User: The target is the LexA repressor of Shewanella denitrificans, and the binder is a 67-residue minibinder. Where do they meet?

Target sequence: MRPLTPRQTEILELIKRNIADTGMPPTRAEIATRLGFKSANAAEEHLKALAKKGCIEIMPGTSRGIRLTQEDAEVELGLPLIGQVAAGEPILAQEHVEQYFQVDPHMFKPAANFLLRVRGDSMKNIGILEGDLLAVHKMQEAKNGQVVVARVEDDVTVKRFEKKGNVIYLHAENEDYAPIKVDLTCQSLTIEGLAVGVIRNGAWL

Starting binder: RPTVTQEQDGNQITVRYEYDNLYIYFFFDDLDDFEPGEERVFDGFLPFERDGESVDLEFRFTIRRRR

Co-folded model of the target and the binder:
């Protein structure tokens, strides 16, 4: 089991203790009250993170639907940082993962599935800078105007998406760069996901 | 202490959260769920490491869609 944050550890221990003491898991509201969250909804986001880490299951339709999963030494690793992507392989293939960062994927809306390190400055006008960790929600379709991660013939890039008929334009947010034009009748393009944010943390450099 | 700023460009809102040497940009790309003038509170926490210690930074900000 990968290490939990101190806050996640508190929540998990509260759930364990409540089940041991009463035979029942706590409600979301009880968790929020006992651990000082601002609302039951704030506690819910952390519970979703714990469920994604494999520490609990959340059963729909009941206020006491939290269950412990079996305790497992396998580590919940956080968000994967994707490095060099091999031709023809899914972006989340295990061999592409350079490391994991302990980032709550649900701090973003929609939730992030992976991270990319930004190289270059083609998106600087919207605040995406060289060296940033770009948080990406895995997604296969894009709407015009969305900032997406796209794979063009095996090159992964971050751009603003625009589709006109059978032609896709991938626009930079930087006046020094021309759009990338992809003619779908003779080229391939894969949408790998939606950019949902960036993290710039001096301690992670 | 944290600095939180918001910018709307059409149907997209960017929230810039700055605390110490941590900068987080949130991209809210689809405002179909927002009414003009509506406010929504977003909260959560980010575990991160500072000077070899794990720090659990809680954050909260309000998003408002302009008219």

Expert: The site centers on the target's C-terminal strand, where Val196, Val198 and Arg200 pair backbone to backbone with the binder's third strand. Target Met107 and Phe108 offer a hydrophobic patch alongside. Residues numbered above 67 always belong to the target. All structures and outcomes here are computed predictions, with no experiment to confirm them.

User: What does the binder mutation D29Q do? Asp29, in a loop, hydrogen-bonds to target Gln146.

Expert: The design is expected to be a stronger binder and becomes the parent sequence, the baseline for comparison. Gln29 lies against Gln146, Val147 and Leu194 and hydrogen-bonds to the backbones of Val147 and Ala195. Its extra reach probably helps. Binder Asp32 also gains a salt bridge with Lys143.

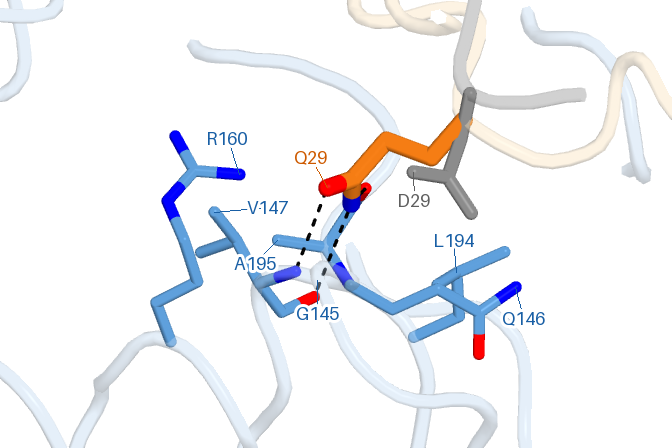
D29Q near target Gln146, Val147 and Leu194, with the old side chain gray, the new one orange and target residues blue. Only one of the repeated predictions is pictured each time, with dashes for its possible hydrogen bonds; the text follows the consensus of the predictions, so the two can differ.

User: And L46F? Leu46, on the fourth strand, touches target Val103, Ile199 and Trp204.

Expert: This is a predicted gain, and it is carried forward. Phe46 keeps Ile199 and Trp204 and exchanges Val103 for Met107. The larger ring plausibly fills this hydrophobic space better.

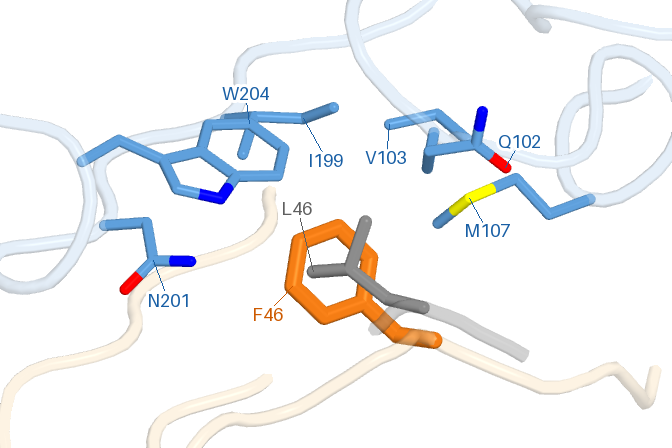
L46F among target Val103, Met107, Ile199 and Trp204.

User: Loop residue Asn21 rests on target Gly202, and their backbones share a hydrogen bond. What about N21G?

Expert: The prediction hardly moves, so the parent sequence stays. Gly21 loses the bond and only grazes Arg200, Asn201 and Gly202, suggesting that this contact contributes little.

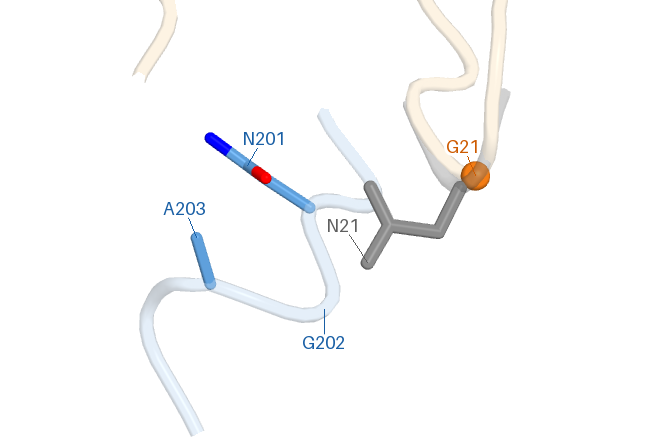
N21G beside target Asn201, Gly202 and Ala203.

User: What happens when F46I replaces the ring lying against target Met107, Ile199 and Trp204?

Expert: There is a slight predicted loss, and Phe46 stays. Ile46 retains only Met107, apparently being too short to span the patch.

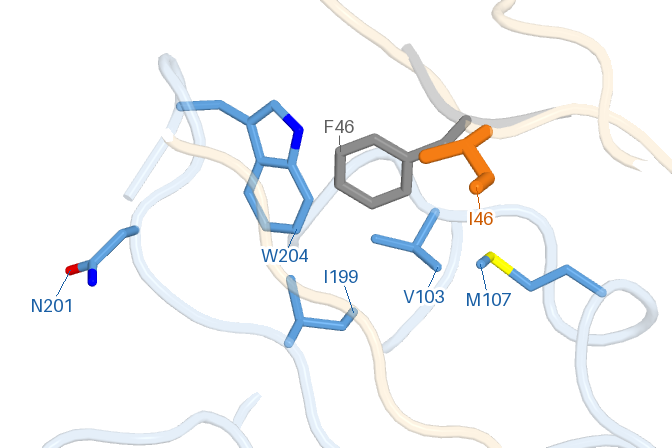
F46I near target Met107, Ile199 and Trp204.

User: How does Q29V fare, given that Gln29 reaches target Gln146, Val147, Leu194 and Ala195?

Expert: It is less likely to bind, by the model, and is set aside. Val29 merely brushes Gln146 and Leu194, and the hydrogen bonds to the target backbone disappear. A short, branched side chain probably cannot bridge the gap.

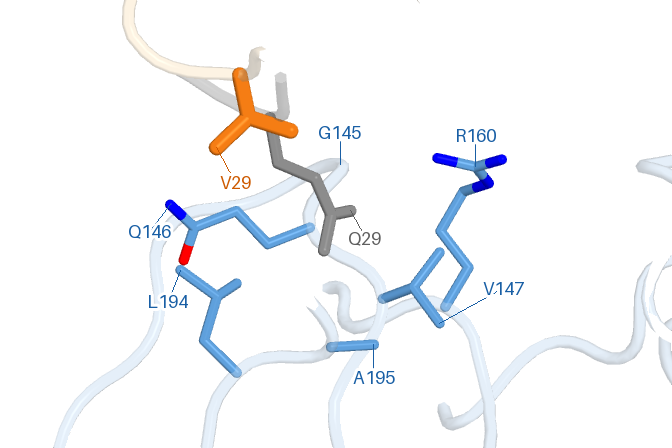
Q29V with target Gln146, Val147 and Leu194.

User: And Q29M, replacing that same glutamine?

Expert: Predicted binding is about the same, so Gln29 remains. Met29 nestles against Gln146, Val147 and Leu194 without glutamine's hydrogen bonds. This suggests that length and packing matter more here than polarity.

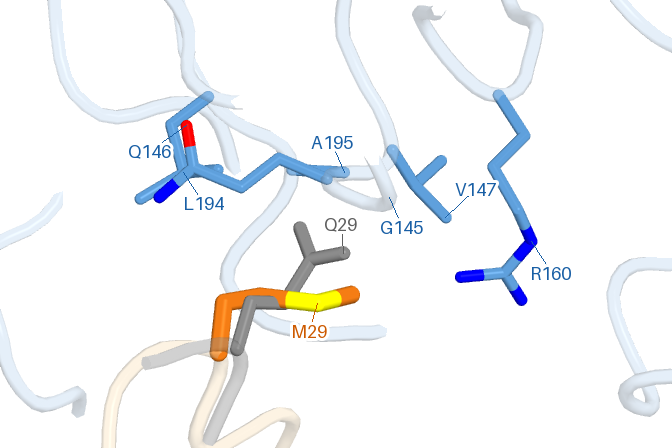
Q29M with target Gln146, Val147 and Leu194.

User: Tyr23, in the third strand, leans on target Arg200 and pairs with its backbone. What does Y23P do?

Expert: The design is expected to be a far weaker binder and is dropped. It docks differently, with Pro23 against Ile199, Asn201, Gly202, Trp204 and Leu205. Proline lacks an amide hydrogen and constrains the backbone, which likely disrupts the strand pairing.

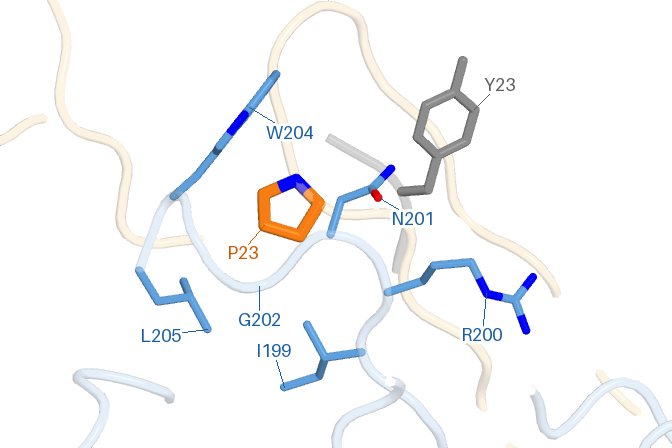
Y23P near target Ile199, Arg200 and Trp204, with the old binder overlaid on the new pose.

User: What about F27L? Phe27 covers target Ile128 and Ala195 through Val198, with a backbone hydrogen bond to Val196.

Expert: The model sees no real difference, and Phe27 is retained. Leu27 keeps the backbone bond and touches Val147, Ala195 and Val196, while binder Tyr25 picks up Ile128. A smaller hydrophobic side chain seems adequate.

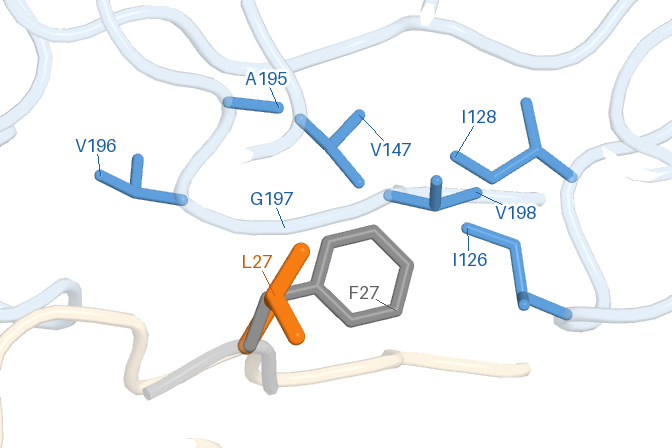
F27L among target Ile128, Val147, Ala195 and Val196.

User: Arg64, on the fifth strand, has no lasting contact with the target. And R64E?

Expert: Binding is expected to be essentially unchanged, so the parent sequence stands. Glu64 also stays clear of the target, presumably why reversing the charge matters little.

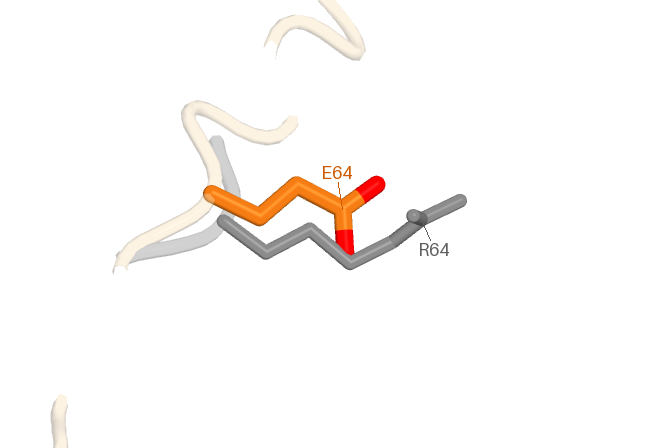
R64E, with no target residue close enough to draw.

User: What does F27N do where Phe27 covers target Ile128 and the C-terminal strand?

Expert: It brings a predicted loss and is not kept. Asn27 still pairs with and touches Val196, and adds a hydrogen bond to the Ala195 backbone, but covers less surface. Since leucine is tolerated, the likely cost is lost hydrophobic packing.

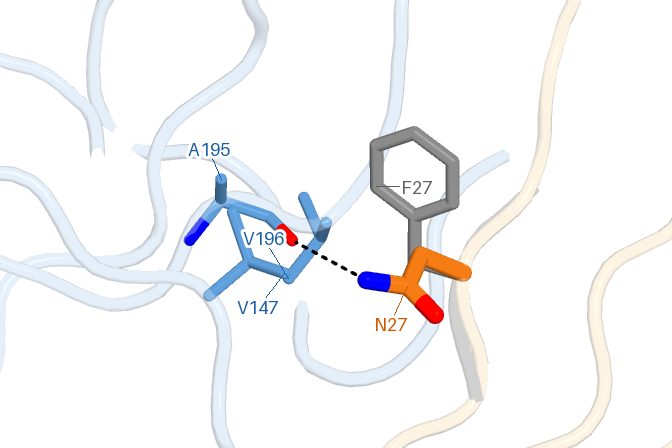
F27N near target Val147, Ala195 and Val196, with the old binder overlaid on the new pose.

User: Gln12, on the second strand, hydrogen-bonds to target Arg160 and the Gly145 backbone. How does Q12T do?

Expert: It is about as likely to bind, by the model, leaving the parent sequence in place. Thr12 loses those bonds and only skims both residues. Such bonds may be worth little because water can replace them.

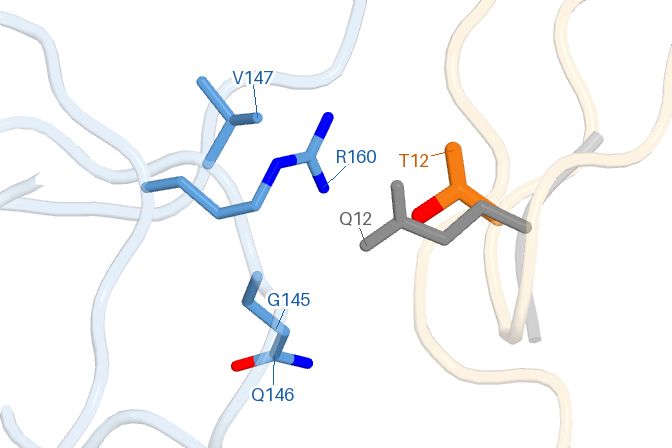
Q12T beside target Gly145 and Arg160.

User: What about N21H/I24V/D32E? Asn21 meets target Gly202, third-strand Ile24 touches Met107 and Phe108, and loop residue Asp32 forms a salt bridge with Lys143.

Expert: Together they leave the prediction level and are not adopted. His21 adds contact with Ala203, Val24 loses Met107, and Glu32 preserves the salt bridge. Each may be minor, or their effects may cancel.

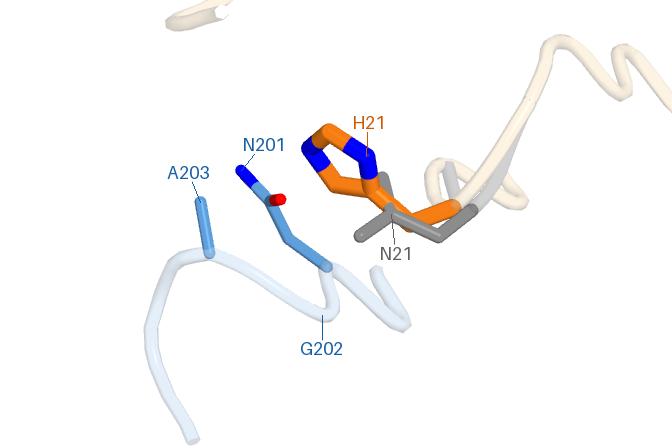
N21H beside target Asn201, Gly202 and Ala203.

User: And Y23I, where Tyr23 has side-chain and backbone contacts with target Arg200?

Expert: A slight predicted gain makes this the parent sequence. Ile23 keeps the same contacts, so they do not explain the difference. One possibility is that its beta-branched side chain favors the strand shape that proline disrupts.

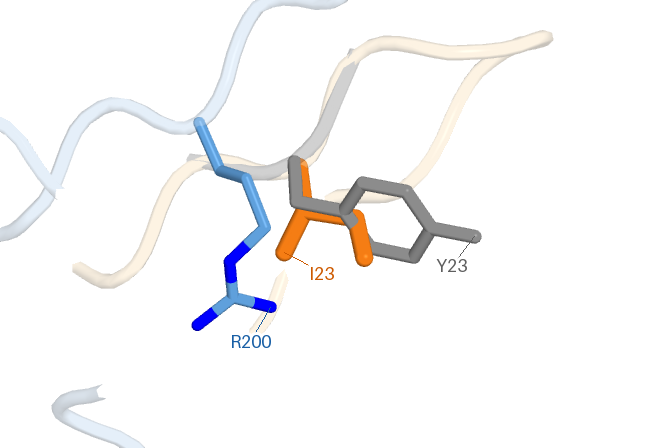
Y23I against target Arg200.

User: How about Q12S/F42H/F45R? Gln12 bonds to target Gly145 and Arg160, while on the fourth strand Phe42 rests on Lys109 and Phe45 grazes Met107.

Expert: This design is expected to be a slightly stronger binder, and all three mutations are carried forward. Ser12 makes no persistent contact, His42 hydrogen-bonds to the Met107 backbone, and Arg45 only brushes Met107. The new bond may help, but no single mutation can be credited.

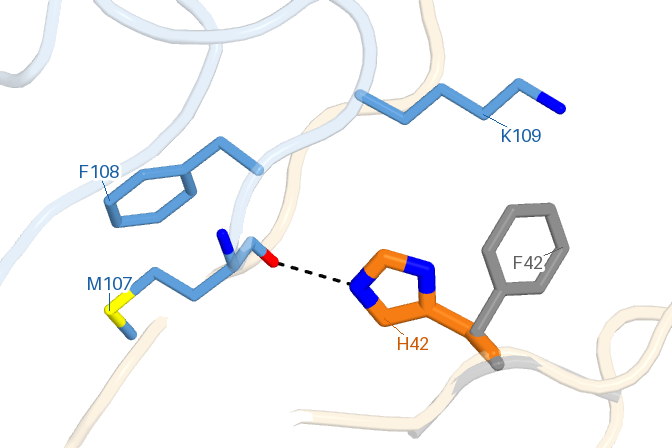
F42H near target Met107, Phe108 and Lys109.

User: Leu22, in the third strand, sits against target Asn201. What does L22Q do?

Expert: There is no clear predicted gain or loss, so Leu22 stays. Gln22 adds a hydrogen bond to Asn201 and binder Glu49 reaches Ala203, but binder Asn21 lets go of Gly202. These shifts may offset one another.

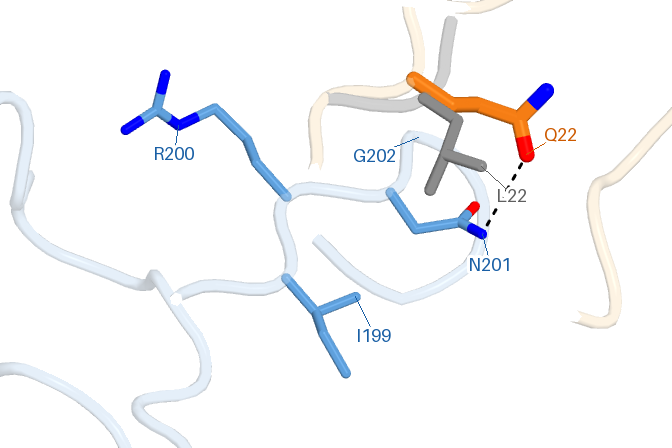
L22Q beside target Arg200, Asn201 and Gly202.

User: And Q29W/R45I/P47N? Gln29 engages target Gln146, Val147, Leu194 and Ala195, while fourth-strand Arg45 and Pro47 lightly touch Met107 and Gln102, respectively.

Expert: The model finds this design less likely to bind, and it is discarded. The binder sits differently: Trp29 covers Ile128 and Ala195 through Val198, the surface Phe27 occupies in the parent sequence. Ile45 pairs with the Gln102 backbone, and Asn47 hydrogen-bonds to Gln99. Tryptophan's bulk may drive the shift, though its effect is not isolated.

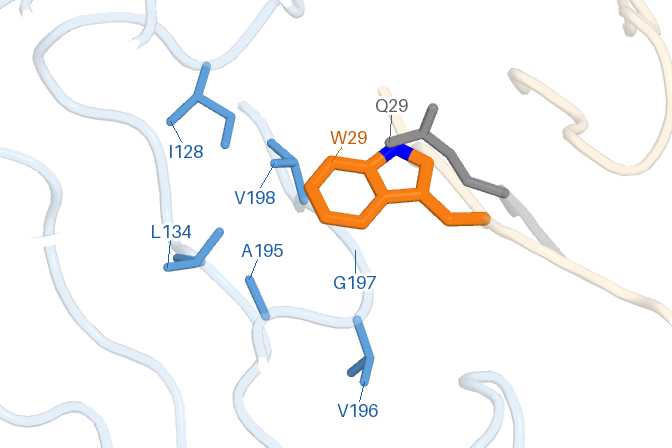
Q29W near target Ile128, Val196 and Val198, with the old binder overlaid on the new pose.

User: Which design comes out best overall?

Expert: The one carrying Q12S/Y23I/D29Q/F42H/F45R/L46F. It is expected to be a far stronger binder than the starting design, and its interface is predicted with confidence.

Its sequence: RPTVTQEQDGNSITVRYEYDNLIIYFFFQDLDDFEPGEERVHDGRFPFERDGESVDLEFRFTIRRRR

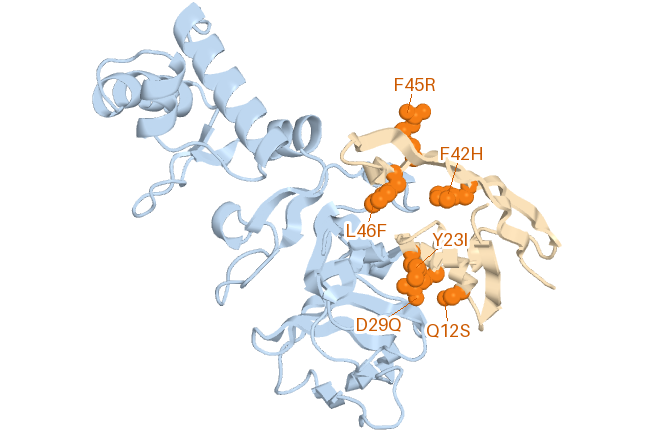
The final complex, with the target pale blue, the binder pale orange and side chains that differ from the start as orange spheres.

User: What does this target want from a binder?

Expert: The predictions favor a strand whose positions 23, 25 and 27 pair with the backbones of target Arg200, Val198 and Val196, while binder Ile24 and Phe26 face Met107 and Phe108. Position 29 does best with a long, unbranched side chain, glutamine or methionine, that reaches Val147 and Leu194. Position 46 prefers phenylalanine against Met107, Ile199 and Trp204. Position 27 suits a hydrophobic residue such as phenylalanine or leucine, and isoleucine has a slight edge at 23. Positions 12, 21, 22 and 64 tolerate the substitutions tried.

The predictions argue against short side chains at 29, polar asparagine at 27, smaller aliphatic residues at 46 and, above all, proline at 23 in the pairing strand.